# Reading a minibinder's interface, one swap at a time

The starting design is an 82-residue minibinder modelled against a bacterial Raf kinase inhibitor-like protein of the YbhB/YbcL family.

Starting design: MRRPISAREAFMRGAAFRPSRPLSPEELEELGLEPVPDRDYPYFVARQRAPDGSAPARRLTLRDFEERLERFGGVRLYADDD

Target: MSAVLVEGGRFHPEQVYNRSGCQGKNISPDLRWTPPPDATRSLAVTMFDPDAPSGHGWWHWAIFNLPPQTRNLPAGAGSPGRARTLGTAVRQARNDFGDTGYSGPCPPAGDHPHRYVITVYALDVPEVTAAQKTLNAAAVASELERHSLAKTTLTAGYGG

In silico complex, binder last:
């Protein structure tokens, strides 16, 4: 399994966060992947900034319980209400901004370019039932690792 | 001299700051603040990890931080100038 951003390896201004001093449109990128292993029961996607100066990284997105036949997330799939068009079981976690779904790049002014790691998981369960009662992205990502049959990562840049 | 900084700079970037007023121990804990060691000023940074060094199952978010600053009366944040 491998994955690509349809529009290349950098975020566009429309994909930048739209709050907290950032003036983007918060539109999640168009993402595609090749078929996962045959045993796949569901898919998930996360976005993580390991370069956040806090020392723990910054979770931007976690969308999960995608049907195993899913091959892409269209632009804007990470907005509230849009994810359910991909499947009735599809869920999105609360990210480190406090939003449910996708929150785009918003590195502090003057920082070097940040890397954003996008991971596509193929999972051995049809639905992730979070061990915690909260649906925060960090906790979801831990559960995705636990159920992963395969994963692929790609890195896109923004800032600088 | 001091300059105002945003909650985003303090929380997401981890910049050291001084609050606009003294904060109680409860307020410090609810904001996840740790004192910056070794100086005369009560400067703080926002804590981002569980006490055992692992990522917590539930994290304080930027929105939580902003809402708590407002709930505490609109606490403003300042960094030192050059």
């Amino acid at each position: 399994m491998s994955a690509v951003l349809v529009e290349g390896g950098r975020f566009h201004p429309e994909q930048v966060y739209n709050r907290s001093g950032c003036q983007g449109k918060n539109i999640s990128p168009d993402l595609r992947w090749t078929p996962p292993p045959d045993a796949t029961r569901s898919l998930a996607v996360t976005m993580f900034d390991p370069d956040a100066p806090s020392g723990h990284g910054w979770w931007h997105w976690a969308i999960f319980n995608l049907p195993p036949q899913t091959r892409n997330l269209p632009a804007g799939a990470g907005s509230p209400g849009r994810a359910r068009t991909l499947g009735t079981a599809v869920r999105q976690a609360r990210n480190d901004f406090g939003d449910t779904g996708y929150s785009g790049p918003c590195p502090p002014a003057g920082d070097h370019p940040h890397r954003y790691v996008i991971t596509v998981y193929a999972l051995d369960v049809p639905e992730v039932t979070a061990a915690q009662k909260t649906l925060n992205a960090a906790a979801v990502a831990s559960e995705l690792e636990r159920h992963s049959l395969a994963k692929t990562t790609l890195t896109a840049g923004y800032g600088g | 001299m001091r300059r105002p900084i945003s909650a985003r700079e303090a929380f997401m970037r981890g910049a050291a700051f001084r609050p606009s007023r003294p904060l109680s121990p409860e307020e410090l804990e609810e904001l996840g603040l740790e004192p910056v060691p070794d100086r005369d000023y009560p400067y703080f940074v926002a804590r981002q990890r569980a006490p055992d060094g692992s990522a917590p199952a539930r994290r304080l978010t930027l929105r939580d931080f902003e809402e708590r600053l407002e709930r505490f009366g609109g606490v403003r944040l300042y960094a030192d100038d050059d």

The binder sits on a surface made mostly of loops. Its first helix brings Arg8, Phe11, Met12 and Arg13 to the target, reaching Ser20, Trp58 and Asp111, among others. The binder's Gln48 and Arg49 lie by the target's His56, while its stretch from Arg59 to Asp64, leading into the third helix, follows the target loop from Arg94 to Asp99.

All structures and outcomes here come from computer prediction, and none from a laboratory measurement. Each mutant carries one swap and is compared with the incumbent, the best design so far.

## 1. R8K

What happens when lysine replaces Arg8 in the binder's first helix? The modelled interaction gets stronger, and R8K is carried forward. Both side chains touch the target's Ser20 and Cys106 and hydrogen-bond to their backbones. Lysine's compact charged tip may fit there more comfortably than arginine's broad one, though the unchanged contacts cannot confirm it.

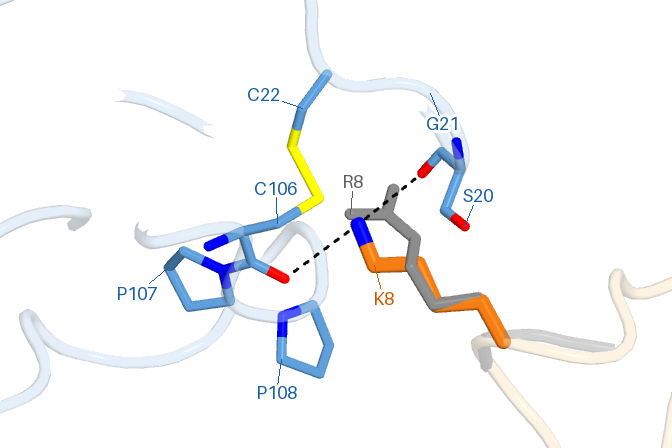
R8K near the target's Ser20, Cys106 and Pro108, with the old side chain gray, the new one orange and target residues blue. Each close-up shows one of several predicted models, with close polar atoms joined by dashes; the text follows the consensus of the predictions, so the two can differ.

## 2. M1R

How does arginine fare in place of the binder's opening methionine? Predicted affinity is about the same, so the incumbent stays. Neither residue keeps hold of the target, which probably leaves the added charge with little to influence.

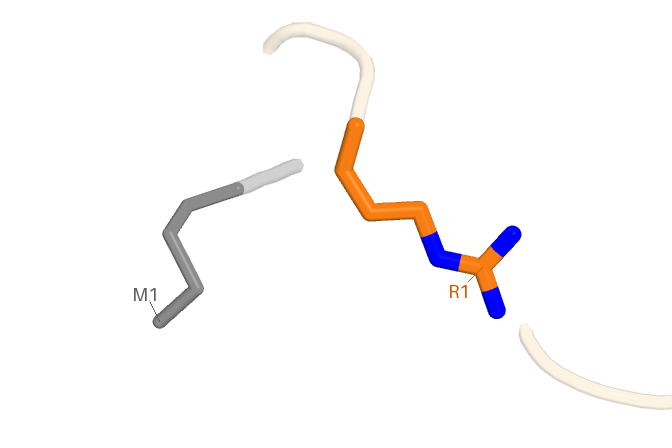
M1R, with no target residue close enough to be drawn.

## 3. D64T

What does threonine do in place of Asp64, in the binder's third helix? This mutant is far less likely to bind, by the model, and is dropped. Aspartate forms a salt bridge with the target's Arg94, whereas with threonine the binder cannot be placed reliably at all. A neutral side chain cannot supply the countercharge, suggesting that this pairing helps anchor the complex.

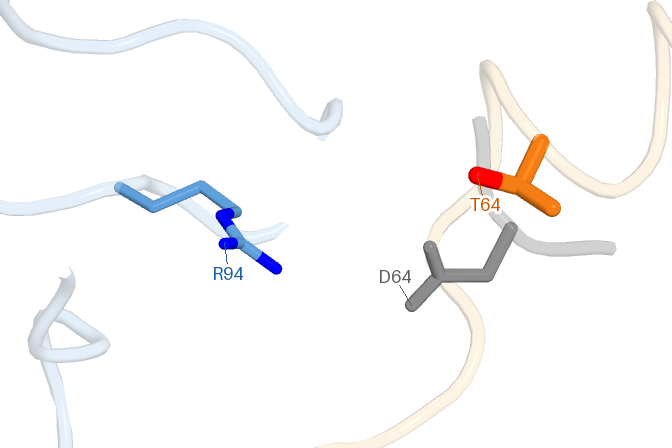
D64T beside the target's Arg94.

## 4. F11M

What follows when Phe11, in the binder's first helix, becomes methionine? The swap is predicted to improve binding, and F11M joins R8K in the incumbent. Old and new side chains both rest against the target's Trp58. Methionine is still hydrophobic but more flexible, so it may settle against the tryptophan more easily than a rigid ring does.

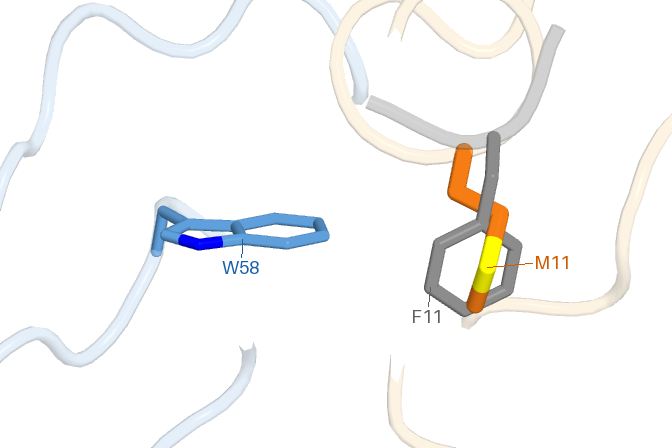
F11M beside the target's Trp58.

## 5. Q48S

How does the binder respond when loop residue Gln48 shrinks to serine? The mutant scores level with the incumbent and is not kept. Serine still touches the target's His56, but the backbone hydrogen bond to it disappears, and the binder's Arg59 loses its snug contact with the target's Asp96. These details appear dispensable here.

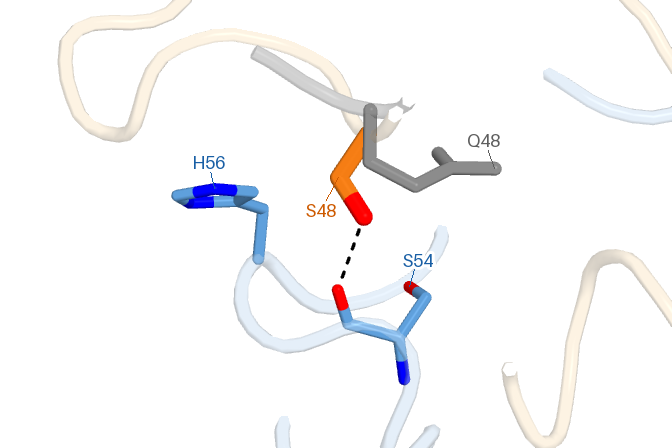
Q48S near the target's Ser54 and His56.

## 6. R63T

What is the effect of threonine at Arg63, in the binder's third helix? Predicted affinity is lower, and arginine stays. Arg63 forms a salt bridge with the target's Asp99, and both touches and hydrogen-bonds to Gly98. Threonine gives these up, keeping the backbone-to-backbone bond with the target's Phe97 and adding another bond to that backbone. It also removes a positive charge near the target's Arg19, but that relief apparently cannot repay the losses.

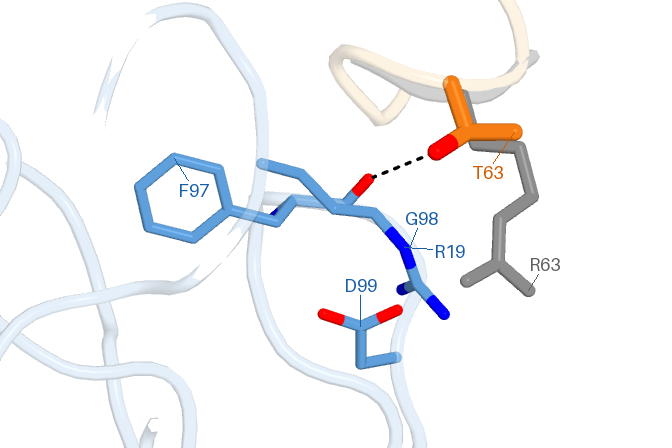
R63T among the target's Arg19, Phe97, Gly98 and Asp99.

## 7. E66N

Further along that helix, what happens when the binder's Glu66 becomes asparagine? The modelled interaction gets much weaker, so the swap is discarded. Glutamate only grazes the target's Ser20, and asparagine has no lasting contact, a difference too small to explain the drop. Elsewhere, the binder's Met12 meets the target's Pro107, and its Arg63 approaches the like-charged Arg94 of the target. Glu66 may help balance the positive charges in this region.

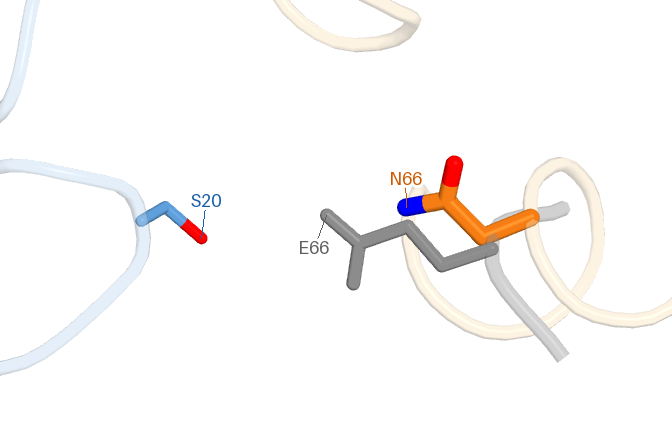
E66N near the target's Ser20.

## 8. R49S

What comes of trading the binder's loop residue Arg49 for serine? Predicted binding is essentially unchanged, and the incumbent stands. Arginine brushes the target's Gly55, while serine brushes His56. The binder's Arg59 and Thr61 also ease away from the target's Asp96 and Arg94, respectively, at no evident cost. Position 49 seems peripheral.

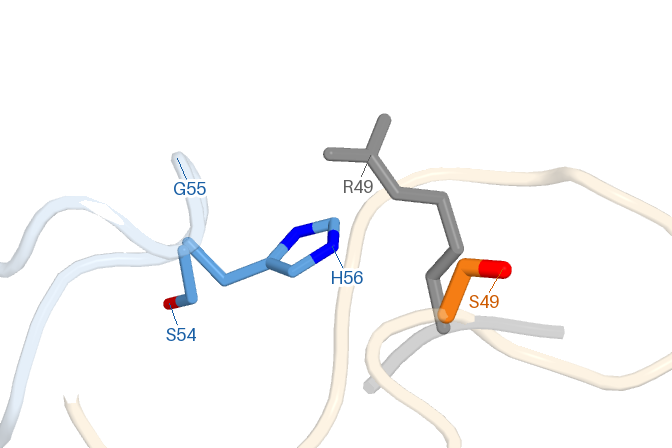
R49S near the target's Ser54, Gly55 and His56.

## 9. R59P

How does proline fare at Arg59, in the loop before the binder's third helix? The mutant is about as likely to bind, by the model, and is set aside. Arginine lies against the target's Asp96, forms a salt bridge with it and hydrogen-bonds to the backbone of Gly57. Proline merely skims the target's Asn136. Its rigidity might compensate by steadying the loop, or this salt bridge may simply contribute little.

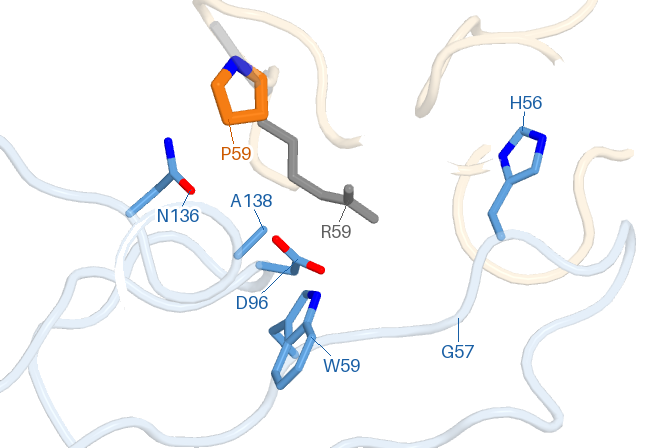
R59P near the target's His56, Gly57, Asp96 and Asn136.

## 10. G14P

What does proline do at Gly14, just after the binder's first helix? It is predicted to impair binding severely, and glycine is retained. Glycine makes glancing contact with the target's Ser54; proline does so with Pro53 and Ser54, and the binder shifts on the target. Glycine permits backbone angles that proline forbids, so the swap plausibly distorts the helix exit.

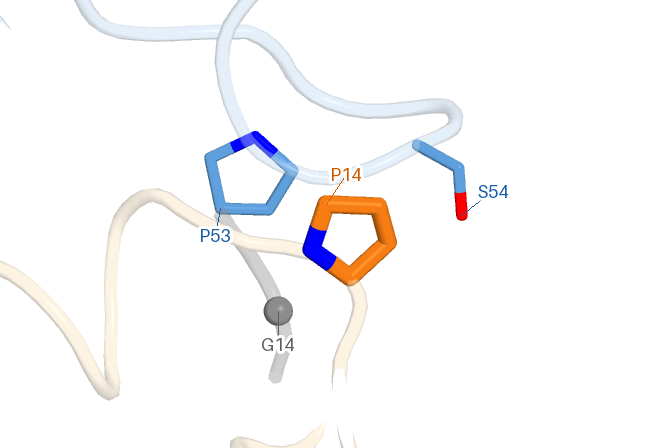
G14P near the target's Pro53 and Ser54, with the old binder laid onto the new pose.

## 11. A46I

What changes when Ala46, in the binder's third strand, grows to isoleucine? The mutant scores above the incumbent and replaces it, adding A46I to R8K and F11M. Neither residue has a persistent target contact, but other binder residues adjust. Gln48 gains a hydrogen bond to the backbone of the target's Ser54. Arg59 also bonds to Ser54, and trades its close contact with Asp96 for one with the target's Trp58. Isoleucine favors strands and may brace the neighboring loop.

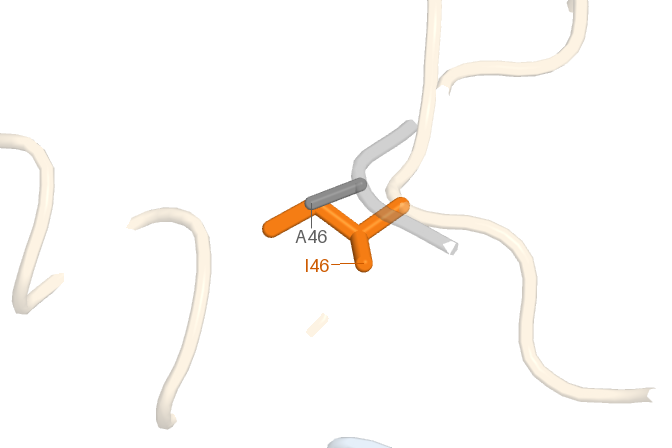
A46I, with no target residue close enough to be drawn.

## 12. R2L

How does leucine compare with Arg2, near the start of the binder? The modelled interaction holds steady, and the swap is not adopted. Neither side chain engages the target consistently. The hydrogen bonds from the binder's Gln48 and Arg59 to the target's Ser54 vanish, which cautions against crediting those bonds for the gain from A46I.

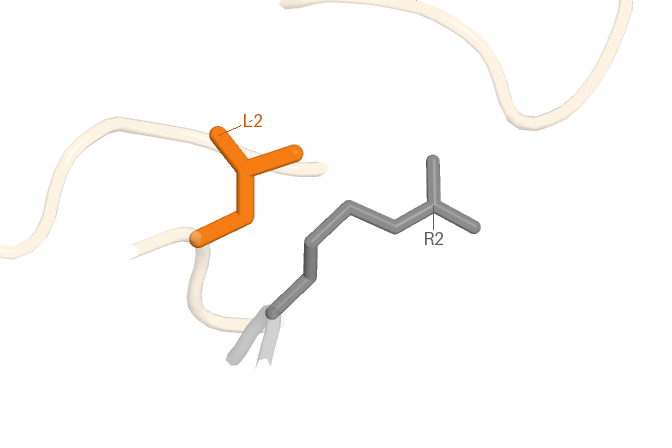
R2L, with no target residue near enough to appear.

## 13. E27Q

What results from neutralizing Glu27, in the binder's second helix, to glutamine? Predicted affinity hardly moves, leaving the incumbent in place. Both residues stay off the interface. The binder's Arg63 now touches the target's Arg19, and its Gln48 loses the bond to the target's Ser54, with little apparent net effect.

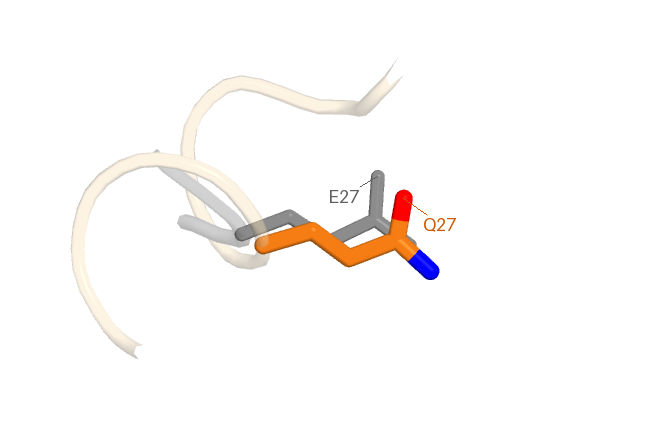
E27Q, with no target residue within drawing range.

## 14. L62F

What happens when phenylalanine replaces Leu62, at the start of the binder's third helix? The mutant scores far below the incumbent and is rejected. Leucine nestles against the target's Trp58 and Phe97 while its backbone hydrogen-bonds to that of Asp96. With phenylalanine, the prediction yields no trustworthy arrangement of the complex. The larger ring probably overfills the space and may pry the backbones apart.

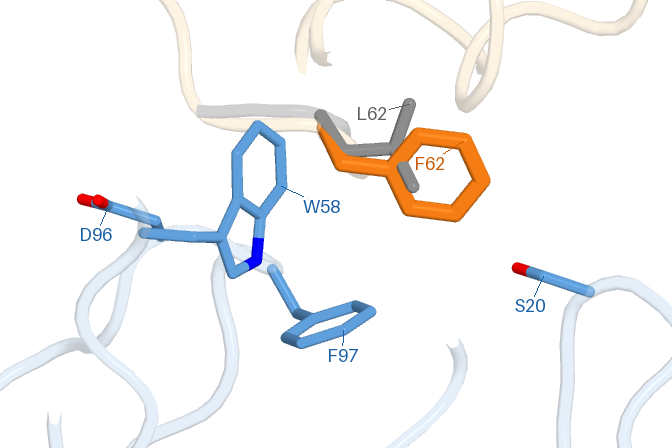
L62F among the target's Ser20, Trp58, Asp96 and Phe97.

## 15. P56S

How does serine perform in place of the binder's loop residue Pro56? Predicted binding is much the same, so the incumbent remains. Proline's faint contact with the target's His56 is lost. The binder's Gln48 moves against His56 as its Arg59 leaves it, and both lose their bonds to the target's Ser54. This edge of the interface seems to tolerate several arrangements.

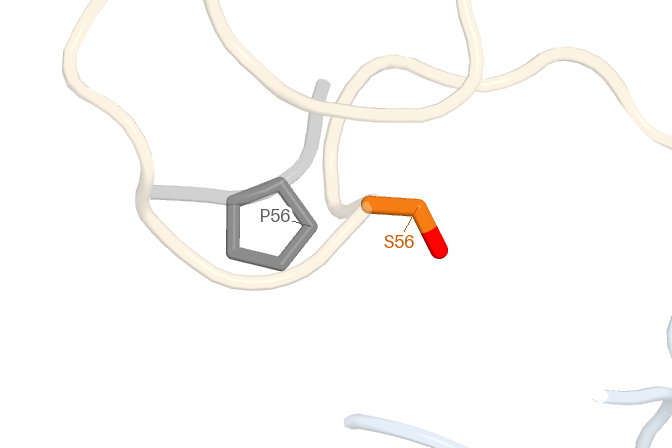
P56S, with the old binder laid onto the new pose and no target residue close enough to be drawn.

## The resulting design

The best design overall combines R8K, F11M and A46I. Its predicted affinity is far higher than that of the start, and its interface is modelled with confidence.

Final design: MRRPISAKEAMMRGAAFRPSRPLSPEELEELGLEPVPDRDYPYFVIRQRAPDGSAPARRLTLRDFEERLERFGGVRLYADDD

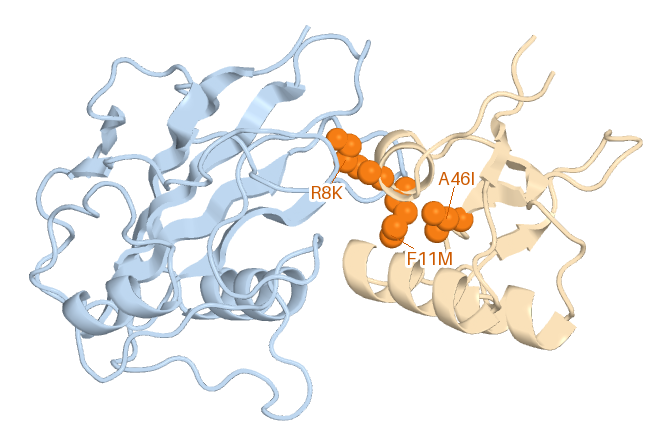
The whole final complex, with the target pale blue, the binder pale orange and the side chains that differ from the start as orange spheres.

## What this target wants

The predictions favor flexible or moderately sized hydrophobic side chains around the target's Trp58: methionine at binder position 11 and leucine at 62, where phenylalanine does worse in both cases. They also favor complementary charges along the adjoining target loop, with the binder's Arg63 facing Asp99 and its Asp64 facing Arg94. Backbone hydrogen bonds from binder positions 62 and 63 tie this segment down.

At binder position 8, lysine is preferred to arginine for reaching the target's Ser20 and Cys106 backbones. The binder's Met12 against Trp58 and Pro108, and its Arg13 paired with Asp111, also belong to the modelled interface, though neither was varied.

Residues with little direct contact count too, and the predictions favor Gly14, Ile46 and Glu66 in the binder. Positions 1, 2, 27, 48, 49, 56 and 59 tolerate the swaps tried. The changes to avoid, by the model, are neutralizing positions 63, 64 or 66, crowding position 62 with a ring, and stiffening position 14 with proline.